# Mutating a minibinder against a Gcp-like protein

The target is a Gcp-like domain-containing protein from a Gammaproteobacteria bacterium.

Target sequence: MKIVSYDGSMQEKSSMSVLLENDIKTETIEHGKKTRPSWETFFKRLHLRHEDLSNIDLFLVCTGPGSSYTAVRSSVSFFKALCTGLDKPLAGISCDELRNYRQKNNGTDNANSIEMINLVKPSIEDYLDSAPSSVNPIHDEEHSFREMNV

Starting minibinder sequence: GDILFYTMNLDQLKELIKLAGAEVIVFEDYDDGFAGVVKLDDATIIFVKLGDDDDDDDDDDIQVFVLNPDGLPDDVQEFLKQYKKTKN

Predicted complex (target, then binder):
Amino acid sequence: MKIVSYDGSMQEKSSMSVLLENDIKTETIEHGKKTRPSWETFFKRLHLRHEDLSNIDLFLVCTGPGSSYTAVRSSVSFFKALCTGLDKPLAGISCDELRNYRQKNNGTDNANSIEMINLVKPSIEDYLDSAPSSVNPIHDEEHSFREMNV
Amino acid sequence: GDILFYTMNLDQLKELIKLAGAEVIVFEDYDDGFAGVVKLDDATIIFVKLGDDDDDDDDDDIQVFVLNPDGLPDDVQEFLKQYKKTKN
């Protein structure tokens, strides 16, 4: 089972993890509010080329709410586009779900991208049918996609 | 295949989409930010414009990711050549 997870919910910290077999590789980058690294930086550091992404079984993105609503909105949109293009499932994991998971598991200091994978692994089959179109950032009011061009 | 990264403005993105000639799906609808995908037979074009923070009013650049660029039609590949010199 191969999983990619990304958390951009915090203003000054971003993380991406990849599960390959039973090994989780993670990149965590601390940054300024205006110097958030691109997703390209994470793909390069994790050695994820097109064929690697095409072999991922499930993508996970953090839906917040966190300290940066703009970053959550952007990352959800990017991973929706990526997973639609690759024809892969995408599931959203909220900050509340992560907090509840950490409480039940004696609170670890692992990056959110690691804990998203650990949260999903025991029930992975529940997530394998998740459509990218169903994933939305969490905020005061819901936003929905509309087609803008053809 | 590779993943190549480009930046372009909205007019350039519209020209790229027109040249690709395929259906465009957009996933984000906020003030001046969006993301979308153009799925071709052997390649995928992903584009993202990040929404404005008040601090970044001049950030008009659109990020474009091309999955398997060698799978693009020749005229699309030729169009993209003009943007390689602006990247470090």

Every structure and binding outcome described here is a computational prediction, not a measurement.

## 1. Thr44 to Val

The binder's Thr44, on strand 4, rests against the target's Gly85. Mutating it to Val is likely beneficial for binding relative to the starting sequence.

Val44 keeps the contact, although a salt bridge between binder Asp55 and target Lys34 disappears. Valine replaces threonine's hydroxyl with a methyl group, which probably suits the small patch of helix that a glycine leaves exposed. This design becomes the parent sequence, the best so far and the basis for further mutations.

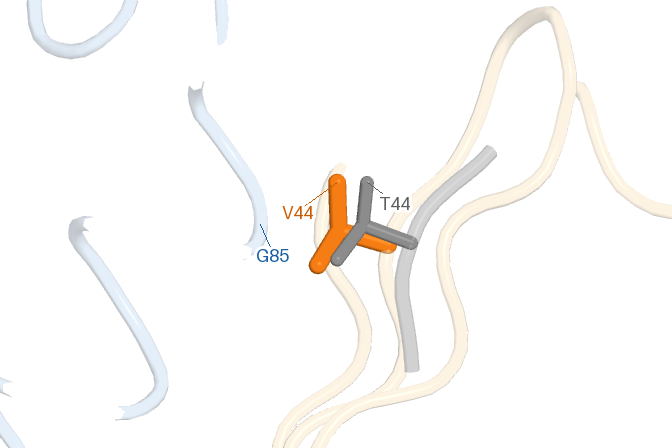
Thr44 to Val beside Gly85, with the old side chain in gray, the new one in orange and target residues in blue. The close-ups each come from a single predicted structure, whose polar contacts are dashed; the text follows the consensus of the predictions, so the two can differ.

## 2. Gly33 to Ala and Gly51 to Glu

Binder Gly33, on strand 3, and Gly51, in a loop, both graze target Arg73. With Ala and Glu in their places, the prediction is affinity on a par with the parent sequence.

Ala33 makes no lasting contact. Glu51 forms a salt bridge with Arg73 and meets target Thr70, while binder Asp53 loses its hydrogen bond to that threonine. One polar interaction may simply replace another. The parent sequence stays.

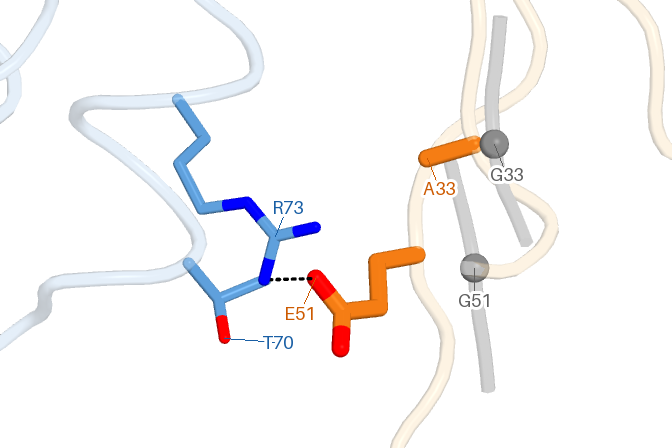
Gly51 to Glu and Gly33 to Ala near target Thr70 and Arg73, with the old binder laid onto the new pose.

## 3. Leu50 to Pro and Pro73 to Ser

Both mutations fall in binder loops, where Leu50 lies against target Ser74 and Pro73 is clear of the target. The modelled interaction is essentially unaffected.

Pro50 only brushes Ser74, and Ser73 remains outside the interface, so the leucine's contact appears to matter little. Neither mutation is kept.

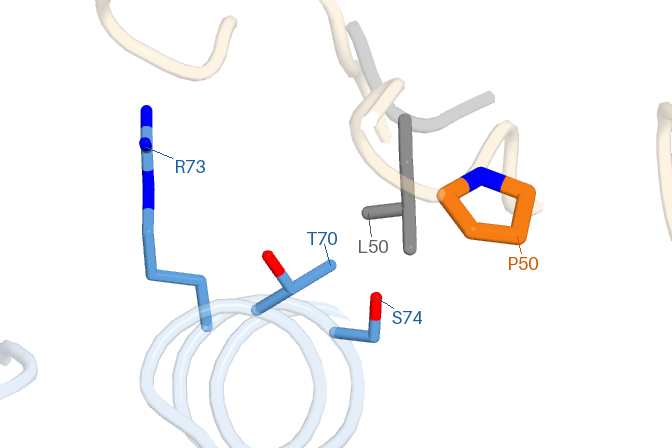
Leu50 to Pro near target Thr70, Arg73 and Ser74.

## 4. Val48 to Ile and Phe65 to Tyr

The binder's Val48, on strand 4, touches target Phe78, while its Phe65, on strand 5, touches Trp39, Glu40 and Phe78. Given Ile48 and Tyr65, the design is expected to surpass the parent sequence in binding.

The longer Ile48 reaches target Trp39 and Ser74 as well as Phe78. Tyr65 keeps the ring's contacts and adds a hydrogen bond to the Trp39 backbone. Fuller packing around these aromatic residues and the new bond could each help, and this design cannot separate them. Both mutations enter the parent sequence.

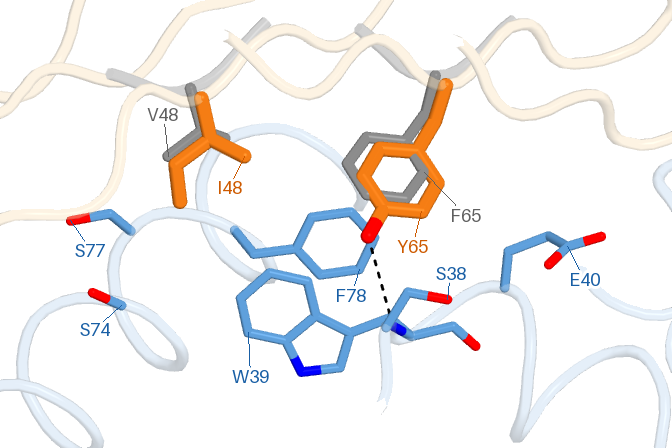
Phe65 to Tyr and Val48 to Ile among target Trp39, Glu40, Ser74 and Phe78.

## 5. Ile46 to Leu and Leu67 to Asn

Binder Ile46, on strand 4, sits against target Phe78, Ala81 and Leu82, and binder Leu67, on strand 5, against His50 and Leu86. Together, the mutations are likely to be strongly detrimental to binding.

Leu46 keeps the same partners. Asn67 hydrogen-bonds to His50 but leaves Leu86, and binder Tyr65 loses its bond to Trp39 and its contact with Glu40. A polar amide may sit poorly beside the target's leucine, or the different branching of Leu46 may disturb the sheet's fit. Both are discarded.

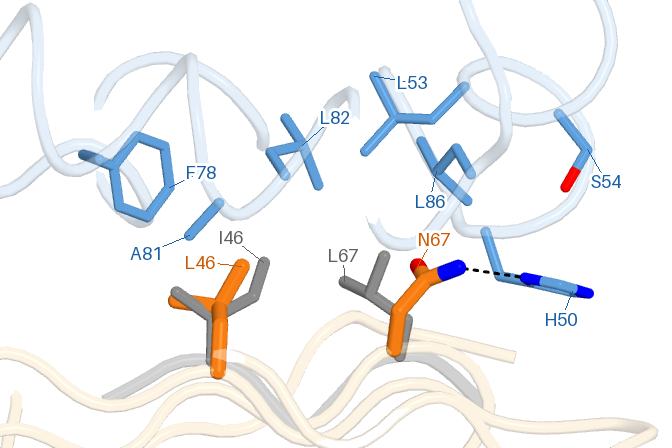
Ile46 to Leu and Leu67 to Asn with target His50, Phe78, Ala81, Leu82 and Leu86.

## 6. Asp56 to Leu and Leu67 to Ala

The binder's Asp56 is a loop residue with no regular partner, while its Leu67 contacts target His50 and Leu86. The prediction for this pair is little change in affinity.

Leu56 finds no partner either, and Ala67 retains only His50. The pose shifts, with binder Ile48 leaving target Trp39 and binder Phe5 gaining a backbone hydrogen bond to Glu40. Losing the Leu86 contact thus seems tolerable, and is unlikely to explain design 5 by itself. The parent sequence is retained.

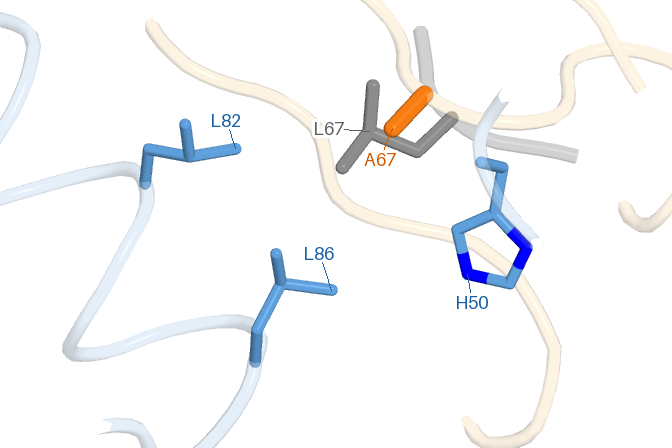
Leu67 to Ala near target His50, Leu82 and Leu86.

## 7. Tyr30 to Leu

Binder Tyr30, on strand 2, leans on target Arg73. With Leu here, the predicted interaction neither benefits nor suffers.

Leu30 touches the same arginine, suggesting that the contact needs neither an aromatic ring nor a hydroxyl. Tyr30 stays in the parent sequence.

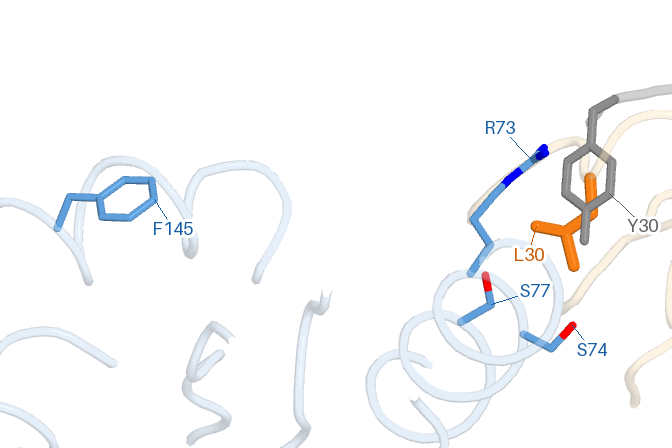
Tyr30 to Leu near target Arg73, Ser74, Ser77 and Phe145.

## 8. Val24 to Ile and Val44 to Ile

The binder's Val24, in a loop, skims target Val150, and its Val44 covers Gly85. Given isoleucine at both positions, the design is expected to bind about as well as the parent sequence.

Ile24 has no persistent contact, while Ile44 extends to target Leu86. Along binder strand 2, Phe27 leaves Lys80, Ala81 and Thr84 as Val26 meets Thr84. Binder Glu28 and Asp32 gain salt bridges with Lys80 and Arg73, respectively. These gains and losses may cancel, and neither mutation is adopted.

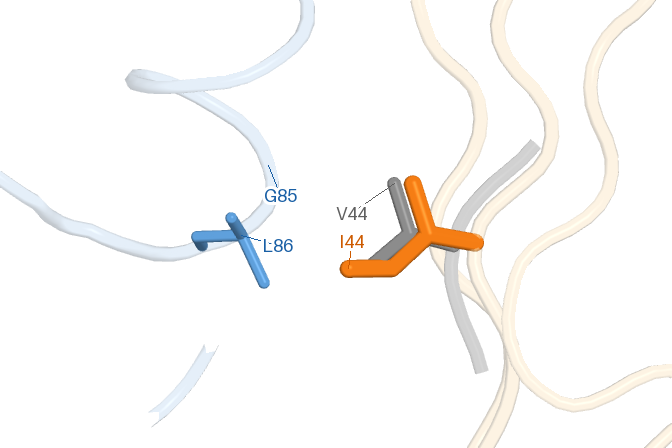
Val44 to Ile beside target Gly85 and Leu86.

## 9. Ile3 to Arg and Asp29 to Glu

Binder Ile3, on strand 1, nestles among target Phe43, Arg49, His50 and Leu53, and binder Asp29, on strand 2, touches Met148. Relative to the parent sequence, these mutations are likely detrimental to binding.

Arg3 keeps Phe43 but gives up the other partners, instead forming a salt bridge with target Glu40 and a hydrogen bond to the Leu48 backbone. Binder Gly1 loses its hydrogen bonds to His50 and Glu51, and Glu29 lets go of Met148. Disrupted anchoring of the binder's N-terminus is a plausible cause, though Glu29 may contribute. Both mutations are dropped.

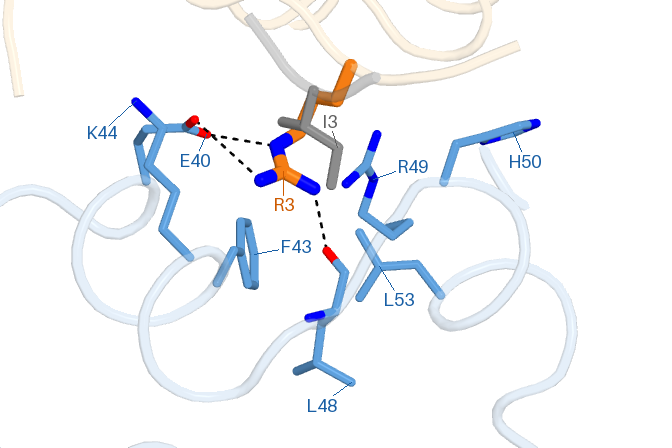
Ile3 to Arg among target Glu40, Phe43, Leu48, Arg49, His50 and Leu53.

## 10. Val24 to Ile and Lys39 to Arg

Binder Val24 lies at the edge of target Val150, and binder Lys39, on strand 3, lies over Gly85. This design comes out at predicted parity with the parent sequence.

Ile24 again sits apart from the target. Arg39 keeps Gly85 and hydrogen-bonds to the Thr84 backbone, and the Glu28 and Asp32 salt bridges of design 8 return. Such polar contacts compete with water, which may explain why they add so little. The parent sequence is unchanged.

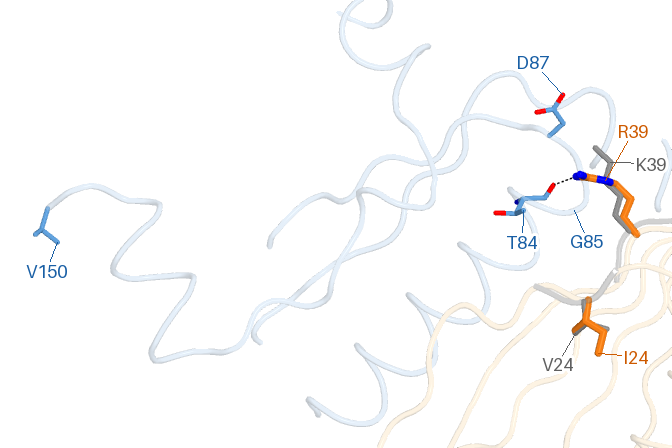
Lys39 to Arg and Val24 to Ile with target Thr84, Gly85, Asp87 and Val150.

## 11. Glu28 to Tyr and Tyr30 to Gln

On binder strand 2, Glu28 hydrogen-bonds to target Ser77 and touches Phe145, while Tyr30 meets Arg73. The computed interaction is largely unaffected by mutating the two.

Neither Tyr28 nor Gln30 holds on to the target. Since losing these contacts has no clear cost, this stretch probably contributes little. The mutations are not carried forward.

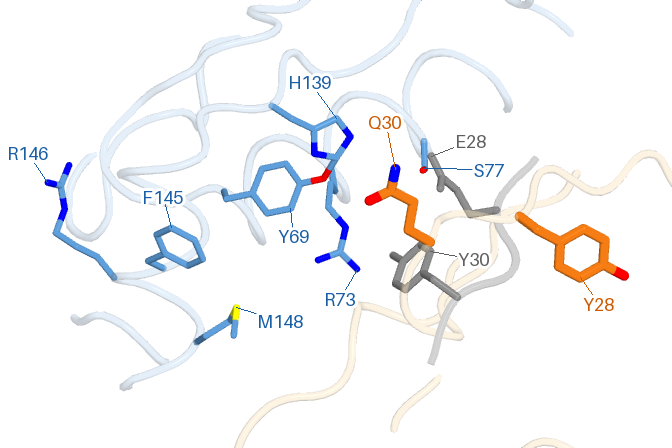
Glu28 to Tyr and Tyr30 to Gln near target Arg73, Ser77 and Phe145.

## 12. Asp2 to Ala and Phe27 to Lys

Binder Asp2, in the N-terminal loop, grazes target His50, and binder Phe27, on strand 2, covers Lys80, Ala81 and Thr84. Given both mutations, the design is expected to match the parent sequence in binding.

Ala2 stays just within reach of His50, and Lys27 makes no stable contact. Salt bridges from binder Glu28 to Lys80 and from Asp32 to Arg73 may offset the missing ring, or the ring may have added little. The parent sequence stands.

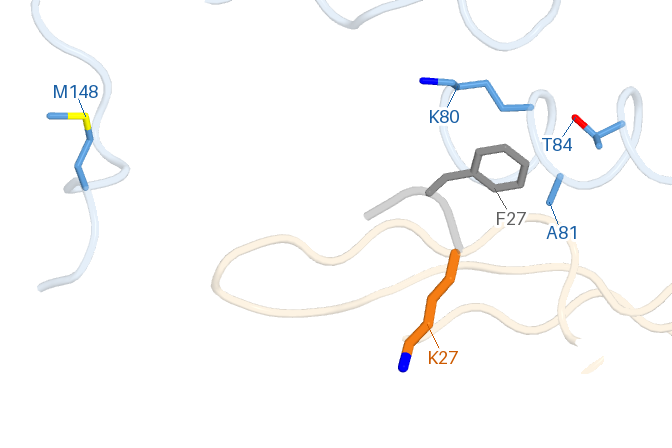
Phe27 to Lys near target Lys80, Ala81, Thr84 and Met148.

## 13. Phe5 to Leu

The binder's Phe5, on strand 1, contacts target Ser38 and Glu40. Leu at this position is likely neutral for binding.

Leu5 retains only Glu40, while binder Asp2 gains a salt bridge with Arg49 and binder Leu67 reaches Leu82. A smaller nonpolar side chain seems sufficient beside these polar target residues. The parent sequence keeps Phe5.

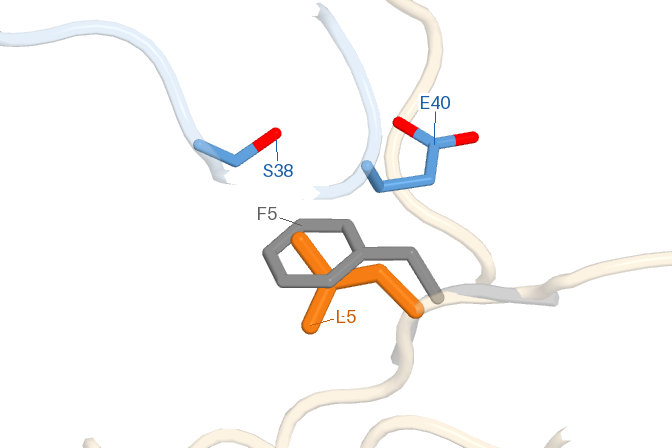
Phe5 to Leu beside target Ser38 and Glu40.

## 14. Ile46 to Val

Binder Ile46 faces the nonpolar patch of target Phe78, Ala81 and Leu82. Shortening it to Val gives about the same predicted affinity.

Val46 reaches the whole patch. Like isoleucine, valine branches at the beta carbon and favors strands, a feature the leucine of design 5 lacks. That may matter more than length, though Leu46 is never tested alone. Ile46 remains.

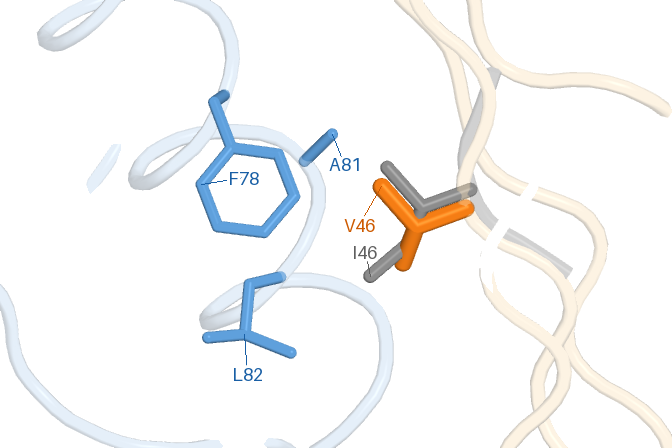
Ile46 to Val against target Phe78, Ala81 and Leu82.

## 15. Tyr65 to Ser and Leu67 to Gln

Binder Tyr65 hydrogen-bonds to the target's Trp39 backbone and lies against Trp39, Glu40 and Phe78, while binder Leu67 touches His50 and Leu86. With Ser and Gln in their places, the modelled interaction suffers.

Ser65 only skims Phe78, and Gln67 keeps His50 but trades Leu86 for Leu82. Binder Phe5 now contacts Trp39 and Phe78, apparently without making up for the lost ring. That loss is a likely cause, although a polar amide at position 67, as in design 5, could share the blame. Neither mutation is kept.

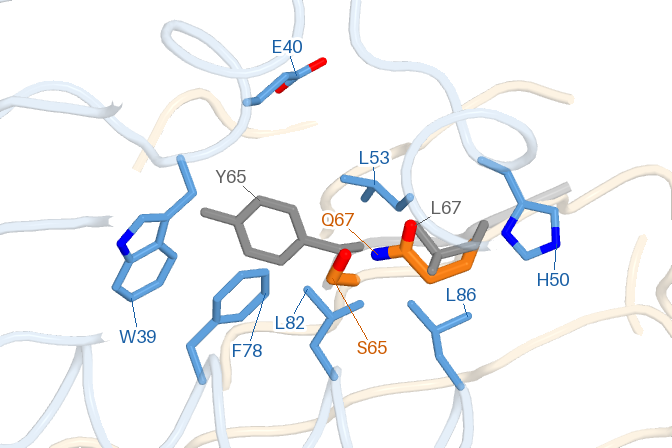
Leu67 to Gln and Tyr65 to Ser with target Trp39, Glu40, His50, Phe78, Leu82 and Leu86.

## 16. Leu50 to Glu and Tyr65 to Phe

Binder Leu50 now only brushes target Trp39 and Ser74, and binder Tyr65 offers its ring to Trp39, Glu40 and Phe78 and its hydroxyl to the Trp39 backbone. Given these mutations, the design is expected to equal the parent sequence in binding.

Glu50 forms a salt bridge with target Arg36 and a hydrogen bond with Ser74. Phe65 loses the hydrogen bond but preserves the ring's contacts. The ring therefore seems more important than the hydroxyl, unless Glu50 is masking a loss. The parent sequence carries on.

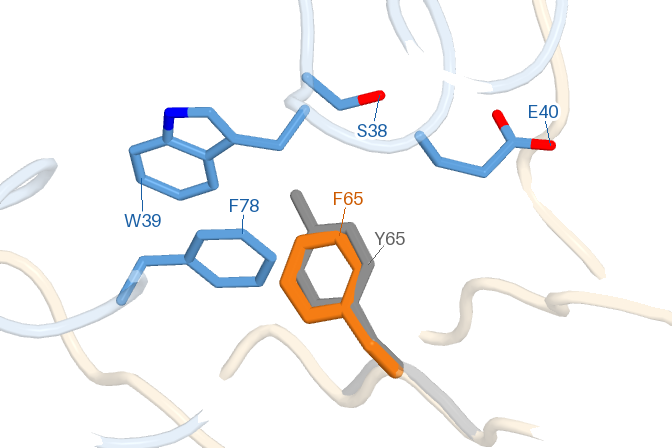
Tyr65 to Phe among target Ser38, Trp39, Glu40 and Phe78.

## 17. Phe5 to Leu and Val26 to Tyr

Binder Phe5 touches target Ser38 and Glu40, and binder Val26, on strand 2, touches Met148 and Val150 near the target's C-terminus. Relative to the parent sequence, this pair is likely beneficial for binding.

Leu5 keeps Glu40. Tyr26 takes over target Lys80, Ala81 and Thr84 from binder Phe27, while binder Ile25 gains Thr84 and Glu28 forms a salt bridge with Lys80. Since Leu5 alone is predicted neutral in design 13, Tyr26 probably drives the gain, perhaps by seating strand 2 better against the helix. Both mutations join the parent sequence.

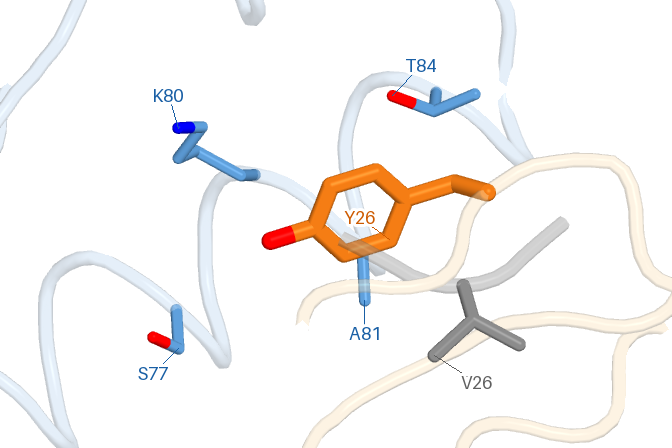
Val26 to Tyr near target Ser77, Lys80, Ala81 and Thr84, with the old binder laid onto the new pose.

## 18. Lys39 to Arg

In this parent sequence, binder Lys39 makes only glancing contact with target Gly85 and Asp87. Mutation to Arg leaves the predicted affinity about level.

Arg39 hydrogen-bonds to the Gly85 backbone. As in design 10, an extra bond at this rim of the interface seems to be worth little, and Lys39 stays.

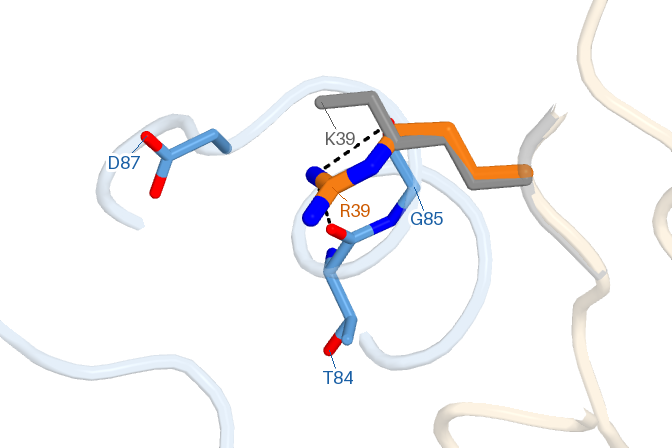
Lys39 to Arg near target Thr84, Gly85 and Asp87.

## 19. Ile46 to Val and Gly51 to Ala

Binder Ile46 rests on target Phe78, Ala81 and Leu82, and binder Gly51 passes close to Thr70 and Ser74. The predicted interaction is essentially unaffected by the two mutations.

Val46 again keeps the same partners, Ala51 settles against Thr70, and binder Leu67 gains Leu82. These small adjustments probably leave the overall fit much as it was, and neither mutation is adopted.

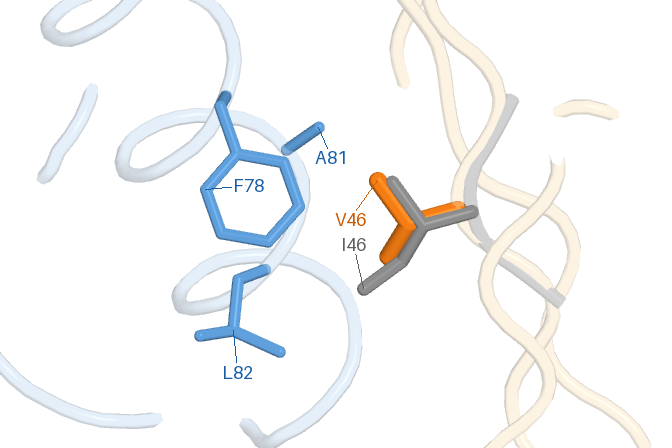
Ile46 to Val beside target Phe78, Ala81 and Leu82.

## What the predictions favor

The best sequence overall is design 17, which carries Phe5 to Leu, Val26 to Tyr, Thr44 to Val, Val48 to Ile and Phe65 to Tyr. It is predicted to bind far better than the starting minibinder, with a confidently modelled interface.

Final sequence: GDILLYTMNLDQLKELIKLAGAEVIYFEDYDDGFAGVVKLDDAVIIFIKLGDDDDDDDDDDIQVYVLNPDGLPDDVQEFLKQYKKTKN

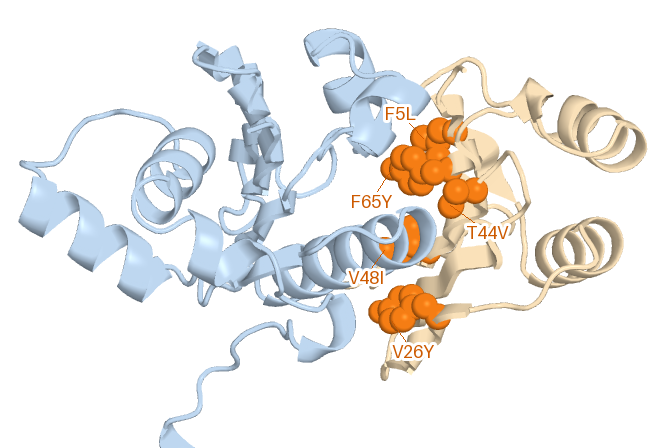
The final complex, with the target in pale blue, the binder in pale orange and side chains that differ from the start as orange spheres.

The predictions favor a sheet that lays nonpolar side chains along the target helix from Ser74 to Leu86. On the binder, this means Val or Ile at 44 over Gly85, and Ile or Val at 46 against Phe78, Ala81 and Leu82. Ile48 and an aromatic ring at 65, favored as a pair, meet target Trp39 and Phe78, while Tyr26 covers Lys80, Ala81 and Thr84. At the binder's N-terminus, the models favor keeping Ile3 against target Phe43 and Leu53, with Gly1 hydrogen-bonded to His50 and Glu51. Binder position 67 appears best left nonpolar, though it can be small.

The mutations to avoid are Arg at 3, Ser at 65, Asn or Gln at 67 and Leu at 46, with the caution that each is seen only alongside another mutation. Binder positions 28, 30, 39, 50 and 51 tolerate change, but added salt bridges and hydrogen bonds around this periphery bring no clear predicted gain. The models favor close nonpolar packing at the center of the interface first.